The binder covers a largely helical, acidic surface of a bacterial protein containing a transcriptional coactivator p15 (PC4) C-terminal domain. The binder is a nanobody of 124 residues, numbered sequentially rather than by an antibody scheme.

Target sequence: MPFEPEKDKLLKEWKCEETGLIVSINQYANGQPKVQIGPRILKKQDGTDRAPAKAGRLSMEDMSWLYDIIDEIRDELAARVRPE

Starting binder: QVQLVESGGGLVQPGGSLRLSCAASGFTIDNTIMAWFRQAPGKEREGVSWLGRTGFTKTYVDSVKDRFTISRHNANNTVYLQMNMLKPEDTAIYYCAANVGRRSRLNEGNYDYWGQGTQVTVSS

Structure prediction before any mutation:
């Protein structure tokens, strides 16, 4: 089945202002919720968004941010997943 | 015996500044989630600022963003809240709190240790 963007629901999002890295929880159709790492959206000098990029390799700043919020991400995911 | 002791509160005029300190003992604030909460008269206690366990991630309630800065100094085991451009609506008892578990930093119920609070009064 081809991917249908309208079936992909954003449930929760975290954004690192310093690096532009975004983490989200999405649910495609009736599937299990999953964590998405990326995109990365940086600001231009005038405050508007640059084009989204892939998360790519994570810097030490990205890793510190993820470590600081990982329990939030896990808890939010756990609250939404169904037992298998 | 874990203890958190806030200091630095007081009476200040609108537009003024205060720096609150939270001295921790019985545990190290390095790798501990720390936060400031406040309770104004007749209102529920609310989160003000949250500091991630690495010290990198700093989060603020919208009403204090760009005016308040959370920081820490690991060597003296102390967390700070620099409060600038104070407004009468910032008047409250300010509490320091520590979440030592593997749980979300944003949920007030996850905070294990609390200080006694320090009064901040912003009035002309």
């Amino acid at each position: 089945m081809p991917f249908e963007p309208e079936k992909d629901k954003l449930l929760k999002e975290w954004k690192c202002e310093e690096t532009g890295l975004i983490v989200s929880i999405n649910q495609y159709a009736n599937g299990q919720p999953k964590v998405q790492i990326g995109p990365r959206i940086l600001k231009k000098q005038d405050g508007t968004d640059r084009a989204p990029a892939k998360a790519g390799r994570l810097s030490m700043e990205d890793m510190s941010w993820l470590y600081d919020i990982i329990d939030e991400i896990r808890d939010e995911l756990a609250a939404r997943v169904r037992p298998e | 015996q874990v203890q958190l002791v806030e200091s630095g509160g007081g009476l200040v005029q609108p537009g003024g500044s205060l720096r609150l300190s939270c001295a921790a003992s019985g545990f190290t604030i390095d790798n501990t989630i720390m936060a400031w909460f406040r309770q104004a008269p007749g209102k529920e206690r609310e989160g003000v600022s949250w500091l991630g366990r690495t010290g990198f991630t700093k989060t603020y309630v919208d009403s204090v963003k760009d005016r308040f800065t959370i920081s820490r100094h690991n060597a003296n085991n102390t967390v700070y809240l620099q409060m600038n451009m104070l407004k009468p609506e910032d008047t409250a008892i300010y509490y320091c709190a520590a979440n030592v578990g593997r749980r979300s930093r944003l949920n007030e119920g996850n905070y294990d240790y609390w200080g006694q609070g320090t009064q901040v009064t912003v009035s002309s």

The target's helical face runs from Glu61 to Asp75, with Cys16 on a strand and Glu18 in a loop beside it. The binder's CDR2 loop lies around target Asp68, and its CDR3 loop meets Asp71 through Asp75. All structures and outcomes here come from prediction, not measurement. Each design makes swaps in the reference, the best binder so far, which is initially the starting sequence.

## Design 1: position 54

The swap is threonine 54 to serine, in CDR2. The threonine rests against target Ser64, Tyr67 and Asp68, and hydrogen bonds to Asp68 through backbone and side chain. If this swap is applied, predicted binding stays about flat, and the reference stands.

Serine loses the packing but keeps both kinds of hydrogen bond, suggesting that the hydroxyl matters more than the methyl group.

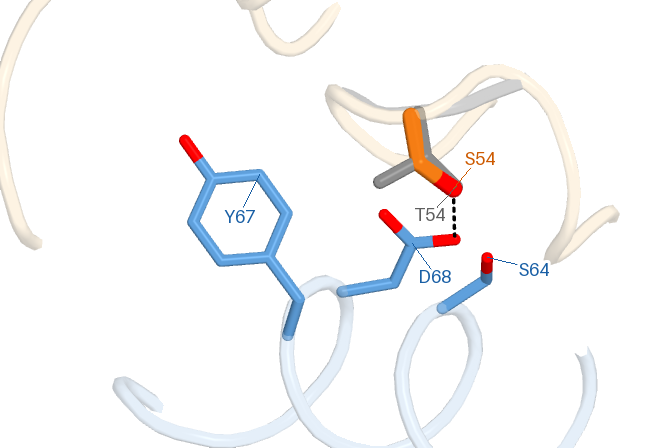
Threonine 54 to serine beside target Ser64, Tyr67 and Asp68, with the old side chain gray, the new one orange and the target blue. In every panel, a dashed line is a polar contact in that particular model; a bond that most other predictions lack is treated as absent in the text.

## Design 2: positions 56, 102, 104 and 105

The swaps are phenylalanine 56 to isoleucine, arginine 102 to histidine, serine 104 to glutamate and arginine 105 to histidine. Phe56 nestles among target Cys16, Glu18, Glu61, Ser64 and Trp65. Arg102 forms a salt bridge with target Asp71 and a backbone hydrogen bond to Arg74. Ser104 touches target Glu72 and Asp75, and Arg105 pairs with Glu72.

This variant is predicted to bind far less strongly and is dropped. It has no reliable pose. Replacing two positive charges and adding a negative one plausibly suits this acidic surface poorly, but no single swap can be blamed.

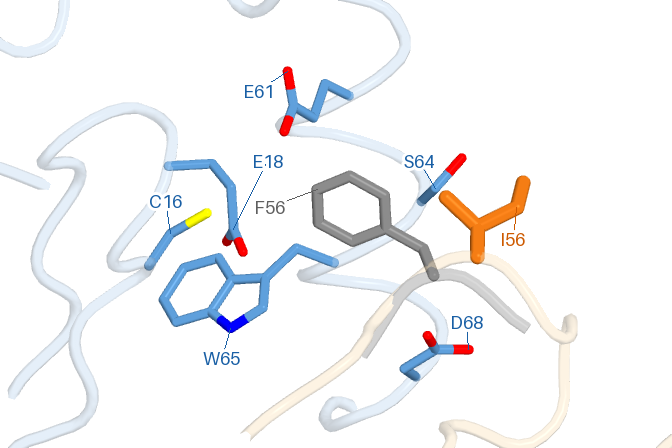
Phenylalanine 56 to isoleucine, with target Cys16, Glu18, Glu61, Ser64, Trp65 and Asp68.

## Design 3: positions 52, 56, 102 and 104

Here the swaps are glycine 52 to isoleucine, phenylalanine 56 to leucine, arginine 102 to tyrosine and serine 104 to methionine. Gly52 only grazes target Asp68, while the others hold the Trp65 patch, Asp71 and Asp75, respectively.

Placed in the reference, these swaps shift predicted binding very unfavorably and are discarded. No dependable pose emerges. Losing the Phe56 ring and the Arg102 charge together may leave both loops poorly anchored.

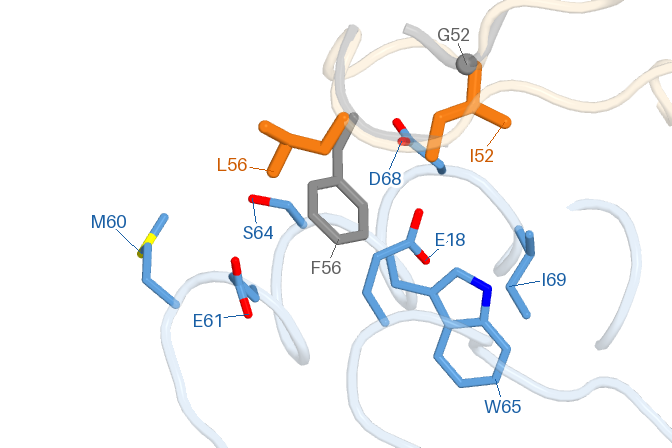
Phenylalanine 56 to leucine and glycine 52 to isoleucine, laid onto the earlier pose near target Glu61, Trp65, Asp68 and Ile69.

## Design 4: positions 55, 56, 102 and 105

Consider glycine 55 to serine, phenylalanine 56 to leucine, arginine 102 to glycine and arginine 105 to leucine. Gly55 brushes target Asp68, Phe56 covers the Trp65 patch, and the arginines pair with Asp71 and Glu72.

The combination worsens predicted binding greatly and is left behind. Again the pose is uncertain. Designs 2 to 4 all replace both Phe56 and Arg102, so they cannot separate the two.

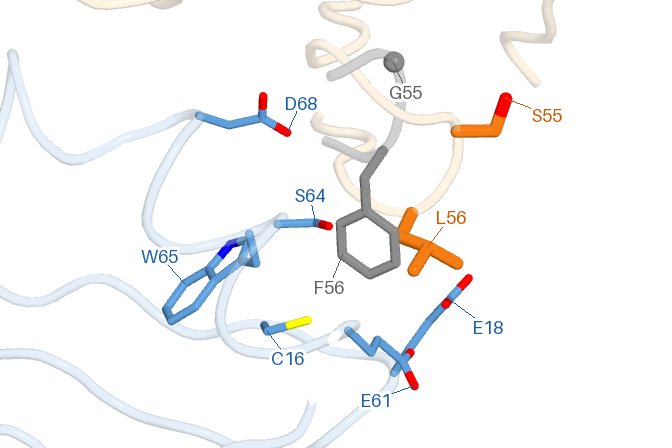
Phenylalanine 56 to leucine and glycine 55 to serine, near target Cys16, Glu18, Trp65 and Asp68.

## Design 5: position 52

The swap is glycine 52 to phenylalanine, at a position that scarcely reaches target Asp68. With it, the modelled complex seems about as tightly bound, so the reference is unchanged.

The ring lies against Asp68, and binder Arg102 gains contacts with target Tyr67. However, binder Thr57 stops packing against Trp65, as does Arg105 against Glu72. There appears to be room for a large side chain, with gains and losses roughly cancelling.

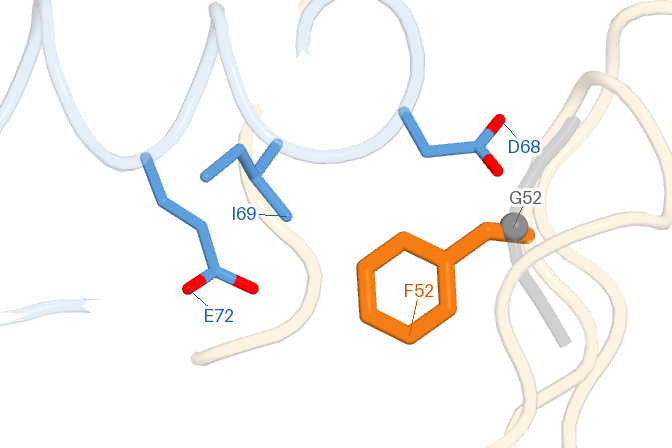
Glycine 52 to phenylalanine, with target Asp68, Ile69 and Glu72.

## Design 6: positions 52, 53, 54 and 102

The swaps are glycine 52 to serine, arginine 53 to histidine, threonine 54 to aspartate and arginine 102 to serine. Gly52 and Thr54 sit by target Asp68. Arg53 leans on Tyr67 and bonds to Asp68 through its backbone, and both arginines pair with Asp71.

If these swaps are applied, predicted binding falls steeply, and none is kept. The model finds no convincing pose. Asp71 loses both partners while a new carboxylate may repel Asp68, and either could contribute.

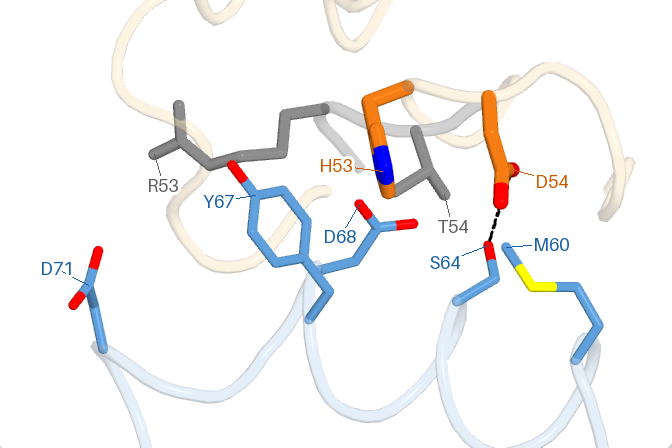
Arginine 53 to histidine and threonine 54 to aspartate, near target Ser64, Tyr67, Asp68 and Asp71.

## Design 7: position 31

In CDR1, the swap is asparagine 31 to arginine. The asparagine makes only glancing contact with target Tyr67. This variant is expected to bind about as strongly and is not adopted.

The arginine finds no lasting partner. Positive charge probably adds little unless it reaches an acidic group.

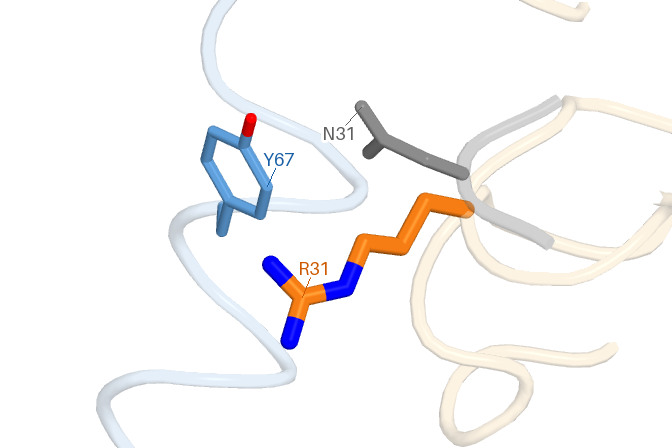
Asparagine 31 to arginine, with target Tyr67.

## Design 8: position 54

The swap is threonine 54 to histidine, replacing the hydroxyl that bonds to target Asp68 and the packing against Ser64 and Tyr67. Placed in the reference, it shifts predicted binding unfavorably and is set aside.

Histidine makes no consistent contact, and the binder moves. Its Ile33 meets Asp68, its Arg53 trades Asp71 for Asp68, and its Phe56 leaves Cys16 and Glu18. The ring is probably too bulky for a site that accepts serine and threonine.

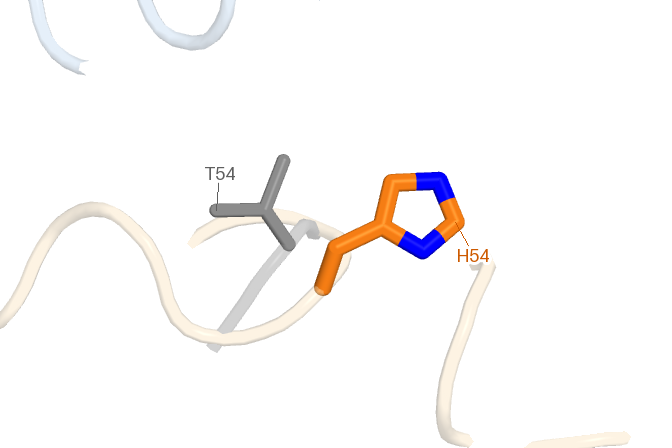
Threonine 54 to histidine, with the old binder laid onto the new pose and no target residue near enough to draw.

## Design 9: position 99

Consider asparagine 99 to leucine, at a CDR3 position without regular target contact. It improves predicted binding, and this design becomes the reference.

Leucine makes no regular contact either, but binder Arg102 now packs against and hydrogen bonds to target Tyr67, and Ser104 packs against Asp75. The effect seems indirect, perhaps through the shape of the loop.

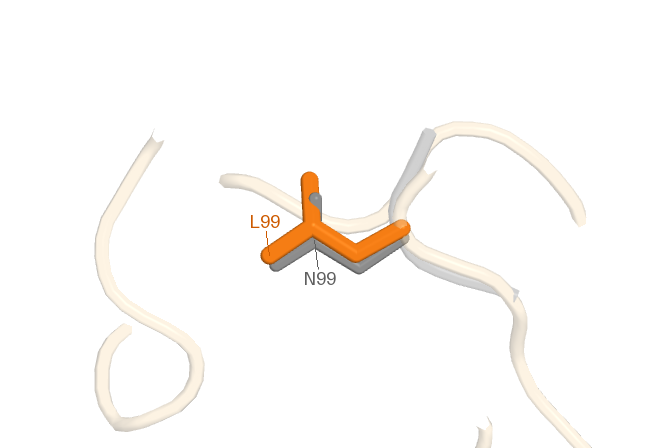
Asparagine 99 to leucine, with no target residue near enough to draw.

## Design 10: position 105

The swap is arginine 105 to alanine. The arginine packs against target Glu72 and forms a salt bridge with it. With alanine, the modelled complex seems about as tightly bound, and the Leu99 reference stands.

Alanine has no stable contact, and binder Ser104 stops packing against Asp75. The salt bridge appears dispensable, possibly because water competes well for these charges.

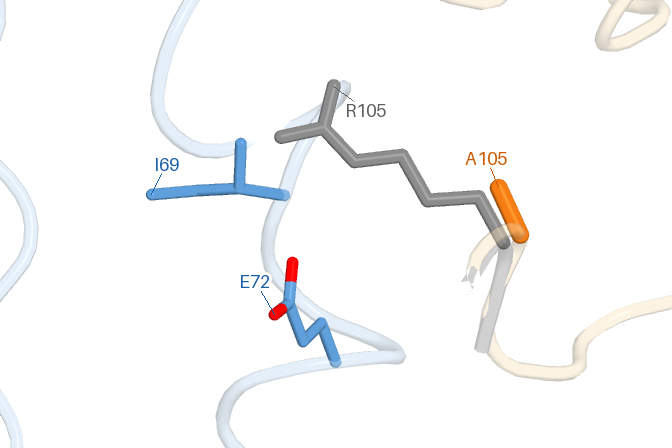
Arginine 105 to alanine, with target Ile69 and Glu72.

## Design 11: positions 52, 54, 103 and 105

The swaps are glycine 52 to phenylalanine, threonine 54 to serine, arginine 103 to glutamine and arginine 105 to alanine. Gly52 skims target Asp68, Thr54 bonds to it, Arg103 brushes Asp71 and Asp75, and Arg105 pairs with Glu72.

If all four are applied, predicted binding goes up. They join Leu99 in the new reference.

Phe52 rests on Asp68, while Ser54 keeps its hydrogen bonds and touches Tyr67. Gln103 stays peripheral. Target Glu72 gains hydrogen bonds from Ser104 and the Ala105 backbone, although Arg53 loses its salt bridge and Arg102 leaves Tyr67. Three swaps were about neutral alone in earlier references and the fourth is untested alone, so the credit belongs to the set.

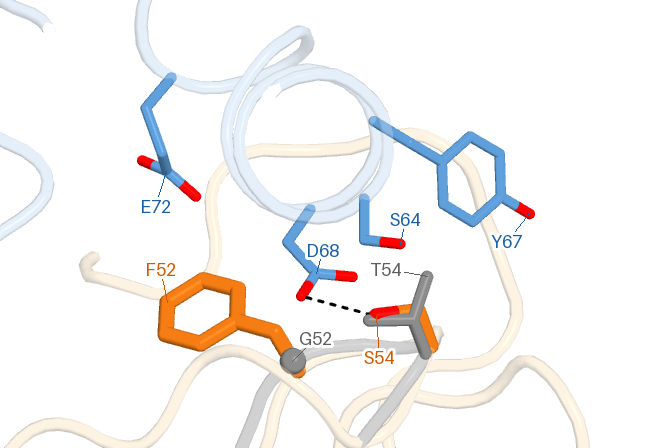
Threonine 54 to serine and glycine 52 to phenylalanine, with target Ser64, Tyr67, Asp68 and Glu72.

## Design 12: positions 52, 54, 56 and 104

The swaps are phenylalanine 52 to leucine, serine 54 to threonine, phenylalanine 56 to tyrosine and serine 104 to asparagine. Phe52 and Ser54 contact target Asp68, Phe56 covers the Trp65 patch, and Ser104 bonds to Glu72 and Asp75. This variant is predicted to bind much less strongly and is dropped.

Leu52 and Thr54 maintain the Asp68 contacts. Tyr56 gains a hydrogen bond to Glu61 but loses Glu18. Asn104 merely packs against Glu72, and the backbone bonds from binder Arg102 and Ala105 disappear. A loosened CDR3 is a plausible cause, though no swap is isolated.

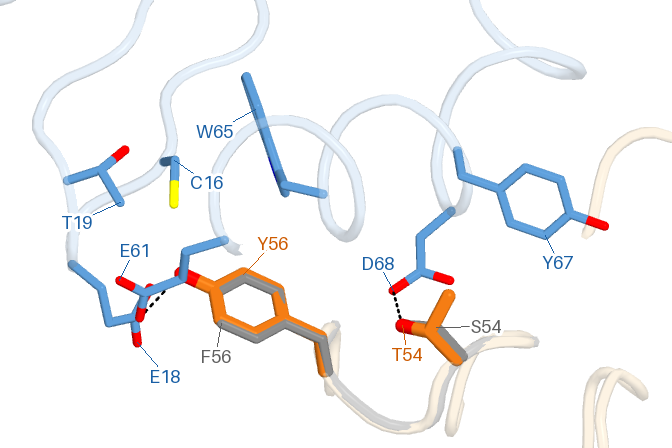
Phenylalanine 56 to tyrosine and serine 54 to threonine, near target Cys16, Glu18, Glu61, Trp65, Tyr67 and Asp68.

## Design 13: position 102

The swap is arginine 102 to proline. The arginine packs against target Asp71, forms a salt bridge with it and bonds to Arg74 through its backbone. In the reference, proline shifts predicted binding very unfavorably and is not retained.

The Arg74 bond survives and binder Asn31 gains packing against Tyr67. The Asp71 contacts vanish, along with both Glu72 hydrogen bonds and Ser54's packing against Tyr67. Either lost charge or proline's rigidity could be responsible.

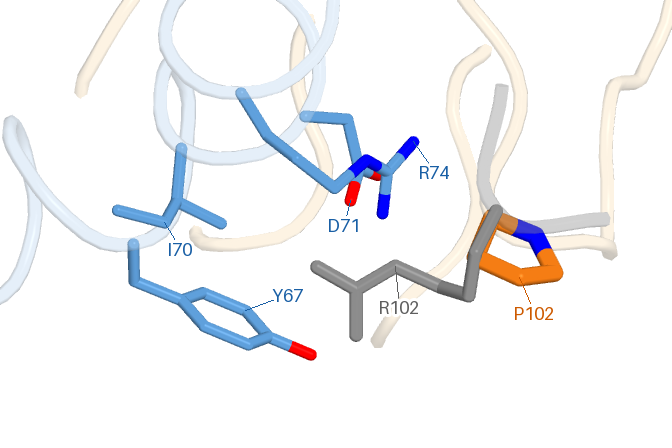
Arginine 102 to proline, with target Tyr67, Ile70, Asp71 and Arg74.

## Design 14: position 102

Consider arginine 102 to methionine, which replaces target Asp71's salt bridge partner with a long, uncharged chain. It worsens predicted binding sharply, and the reference stands.

Methionine preserves the Asp71 packing and the Arg74 bond, yet the same Glu72 and Tyr67 contacts are lost. Since methionine is flexible, missing charge is the likelier shared explanation.

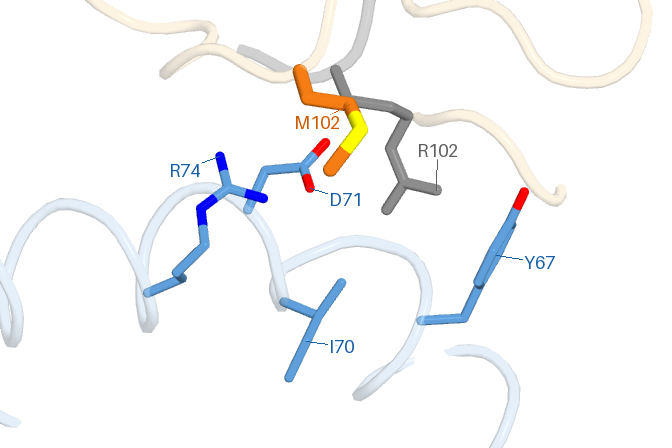
Arginine 102 to methionine, with target Tyr67, Ile70, Asp71 and Arg74.

## Design 15: position 106

The swap is leucine 106 to arginine, at a CDR3 position now only lightly touching target Glu72. With it, the modelled complex seems more loosely bound, so leucine stays.

The arginine forms no salt bridge. Binder Arg102 gains a hydrogen bond to Tyr67, but Ser54 stops packing there and both Glu72 hydrogen bonds go. Leucine may help support the loop, though its own contacts do not explain the result.

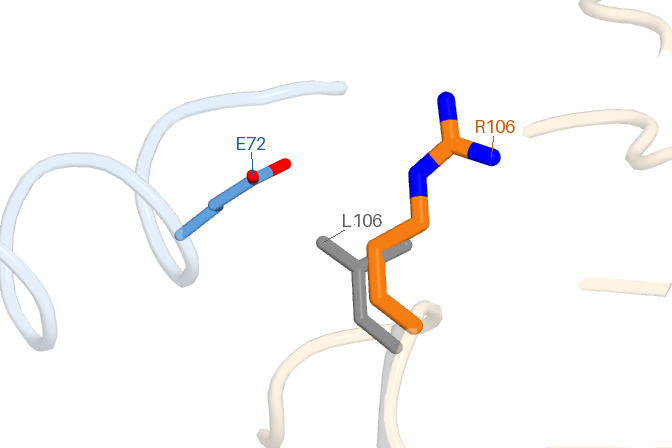
Leucine 106 to arginine, with target Glu72.

## Design 16: position 54

The swap is serine 54 to glycine. The serine touches target Tyr67 and bonds to Asp68 through backbone and hydroxyl. If it is replaced, predicted binding drops steeply, and the reference is kept.

No trustworthy pose remains. Glycine removes the hydroxyl and adds flexibility. Taken with the threonine and histidine results, this suggests a need for a small hydrogen bond donor.

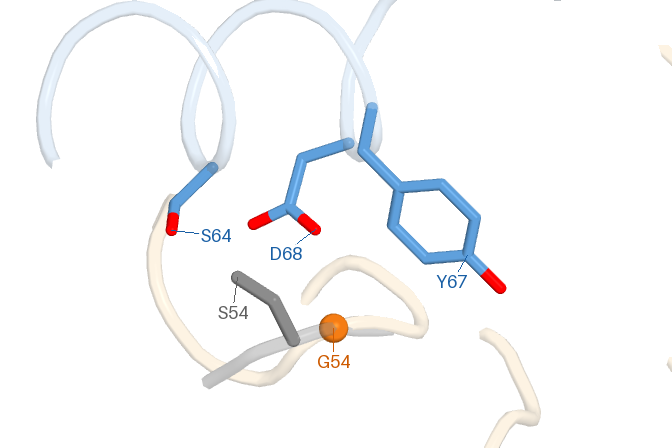
Serine 54 to glycine, with target Ser64, Tyr67 and Asp68.

## Design 17: position 102

The swap is arginine 102 to glutamine, a neutral polar residue in place of the one contacting target Asp71 and Arg74. This variant is expected to bind far less strongly and is not carried forward.

Glutamine only packs against Asp71. Binder Ser54, Phe56 and Ser104 also lose contacts with Tyr67, Glu18 and Glu72, respectively. Three chemically different neutral replacements thus point to the salt bridge as the likely requirement.

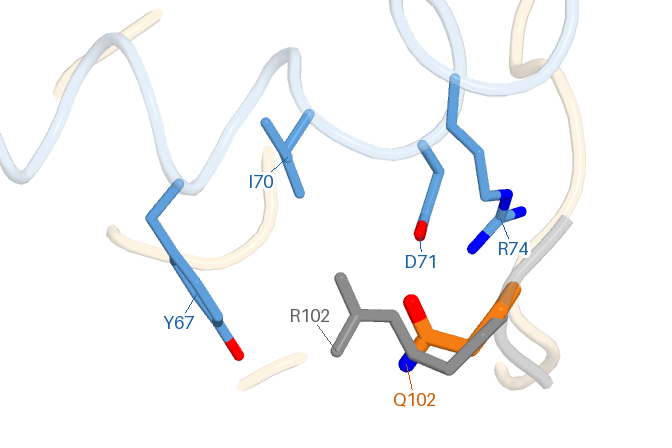
Arginine 102 to glutamine, with target Tyr67, Ile70, Asp71 and Arg74.

## What the target wants

The best binder overall is design 11, carrying Phe52, Ser54, Leu99, Gln103 and Ala105. It is predicted to bind far better than the start, with moderate confidence in its interface.

Final binder: QVQLVESGGGLVQPGGSLRLSCAASGFTIDNTIMAWFRQAPGKEREGVSWLFRSGFTKTYVDSVKDRFTISRHNANNTVYLQMNMLKPEDTAIYYCAALVGRQSALNEGNYDYWGQGTQVTVSS

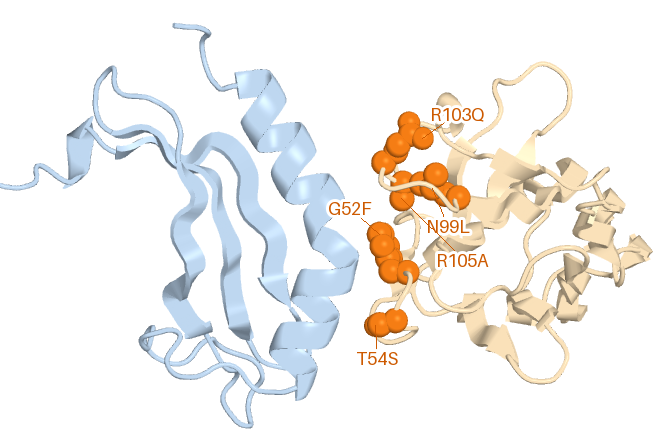
The whole final complex, with the target pale blue, the binder pale orange and side chains that differ from the start as orange spheres.

The predictions most clearly favor arginine at binder position 102, facing target Asp71, and serine or threonine at 54, facing Asp68. Binder Arg53 and Thr57 add further hydrogen bonds to Asp68. The models also favor keeping Phe56 against the Trp65 patch and Ser104 beside Glu72 and Asp75, although neither was changed alone. Leucine is preferred to asparagine at 99 and to arginine at 106, probably for indirect reasons. Position 52 accepts phenylalanine, and 105 accepts alanine.

The predictions argue against a neutral residue at 102 and against either bulk or glycine at 54. They also give no support to adding positive charge simply because the surface is acidic: the new arginines at 31 and 106 form no salt bridge and bring no predicted gain.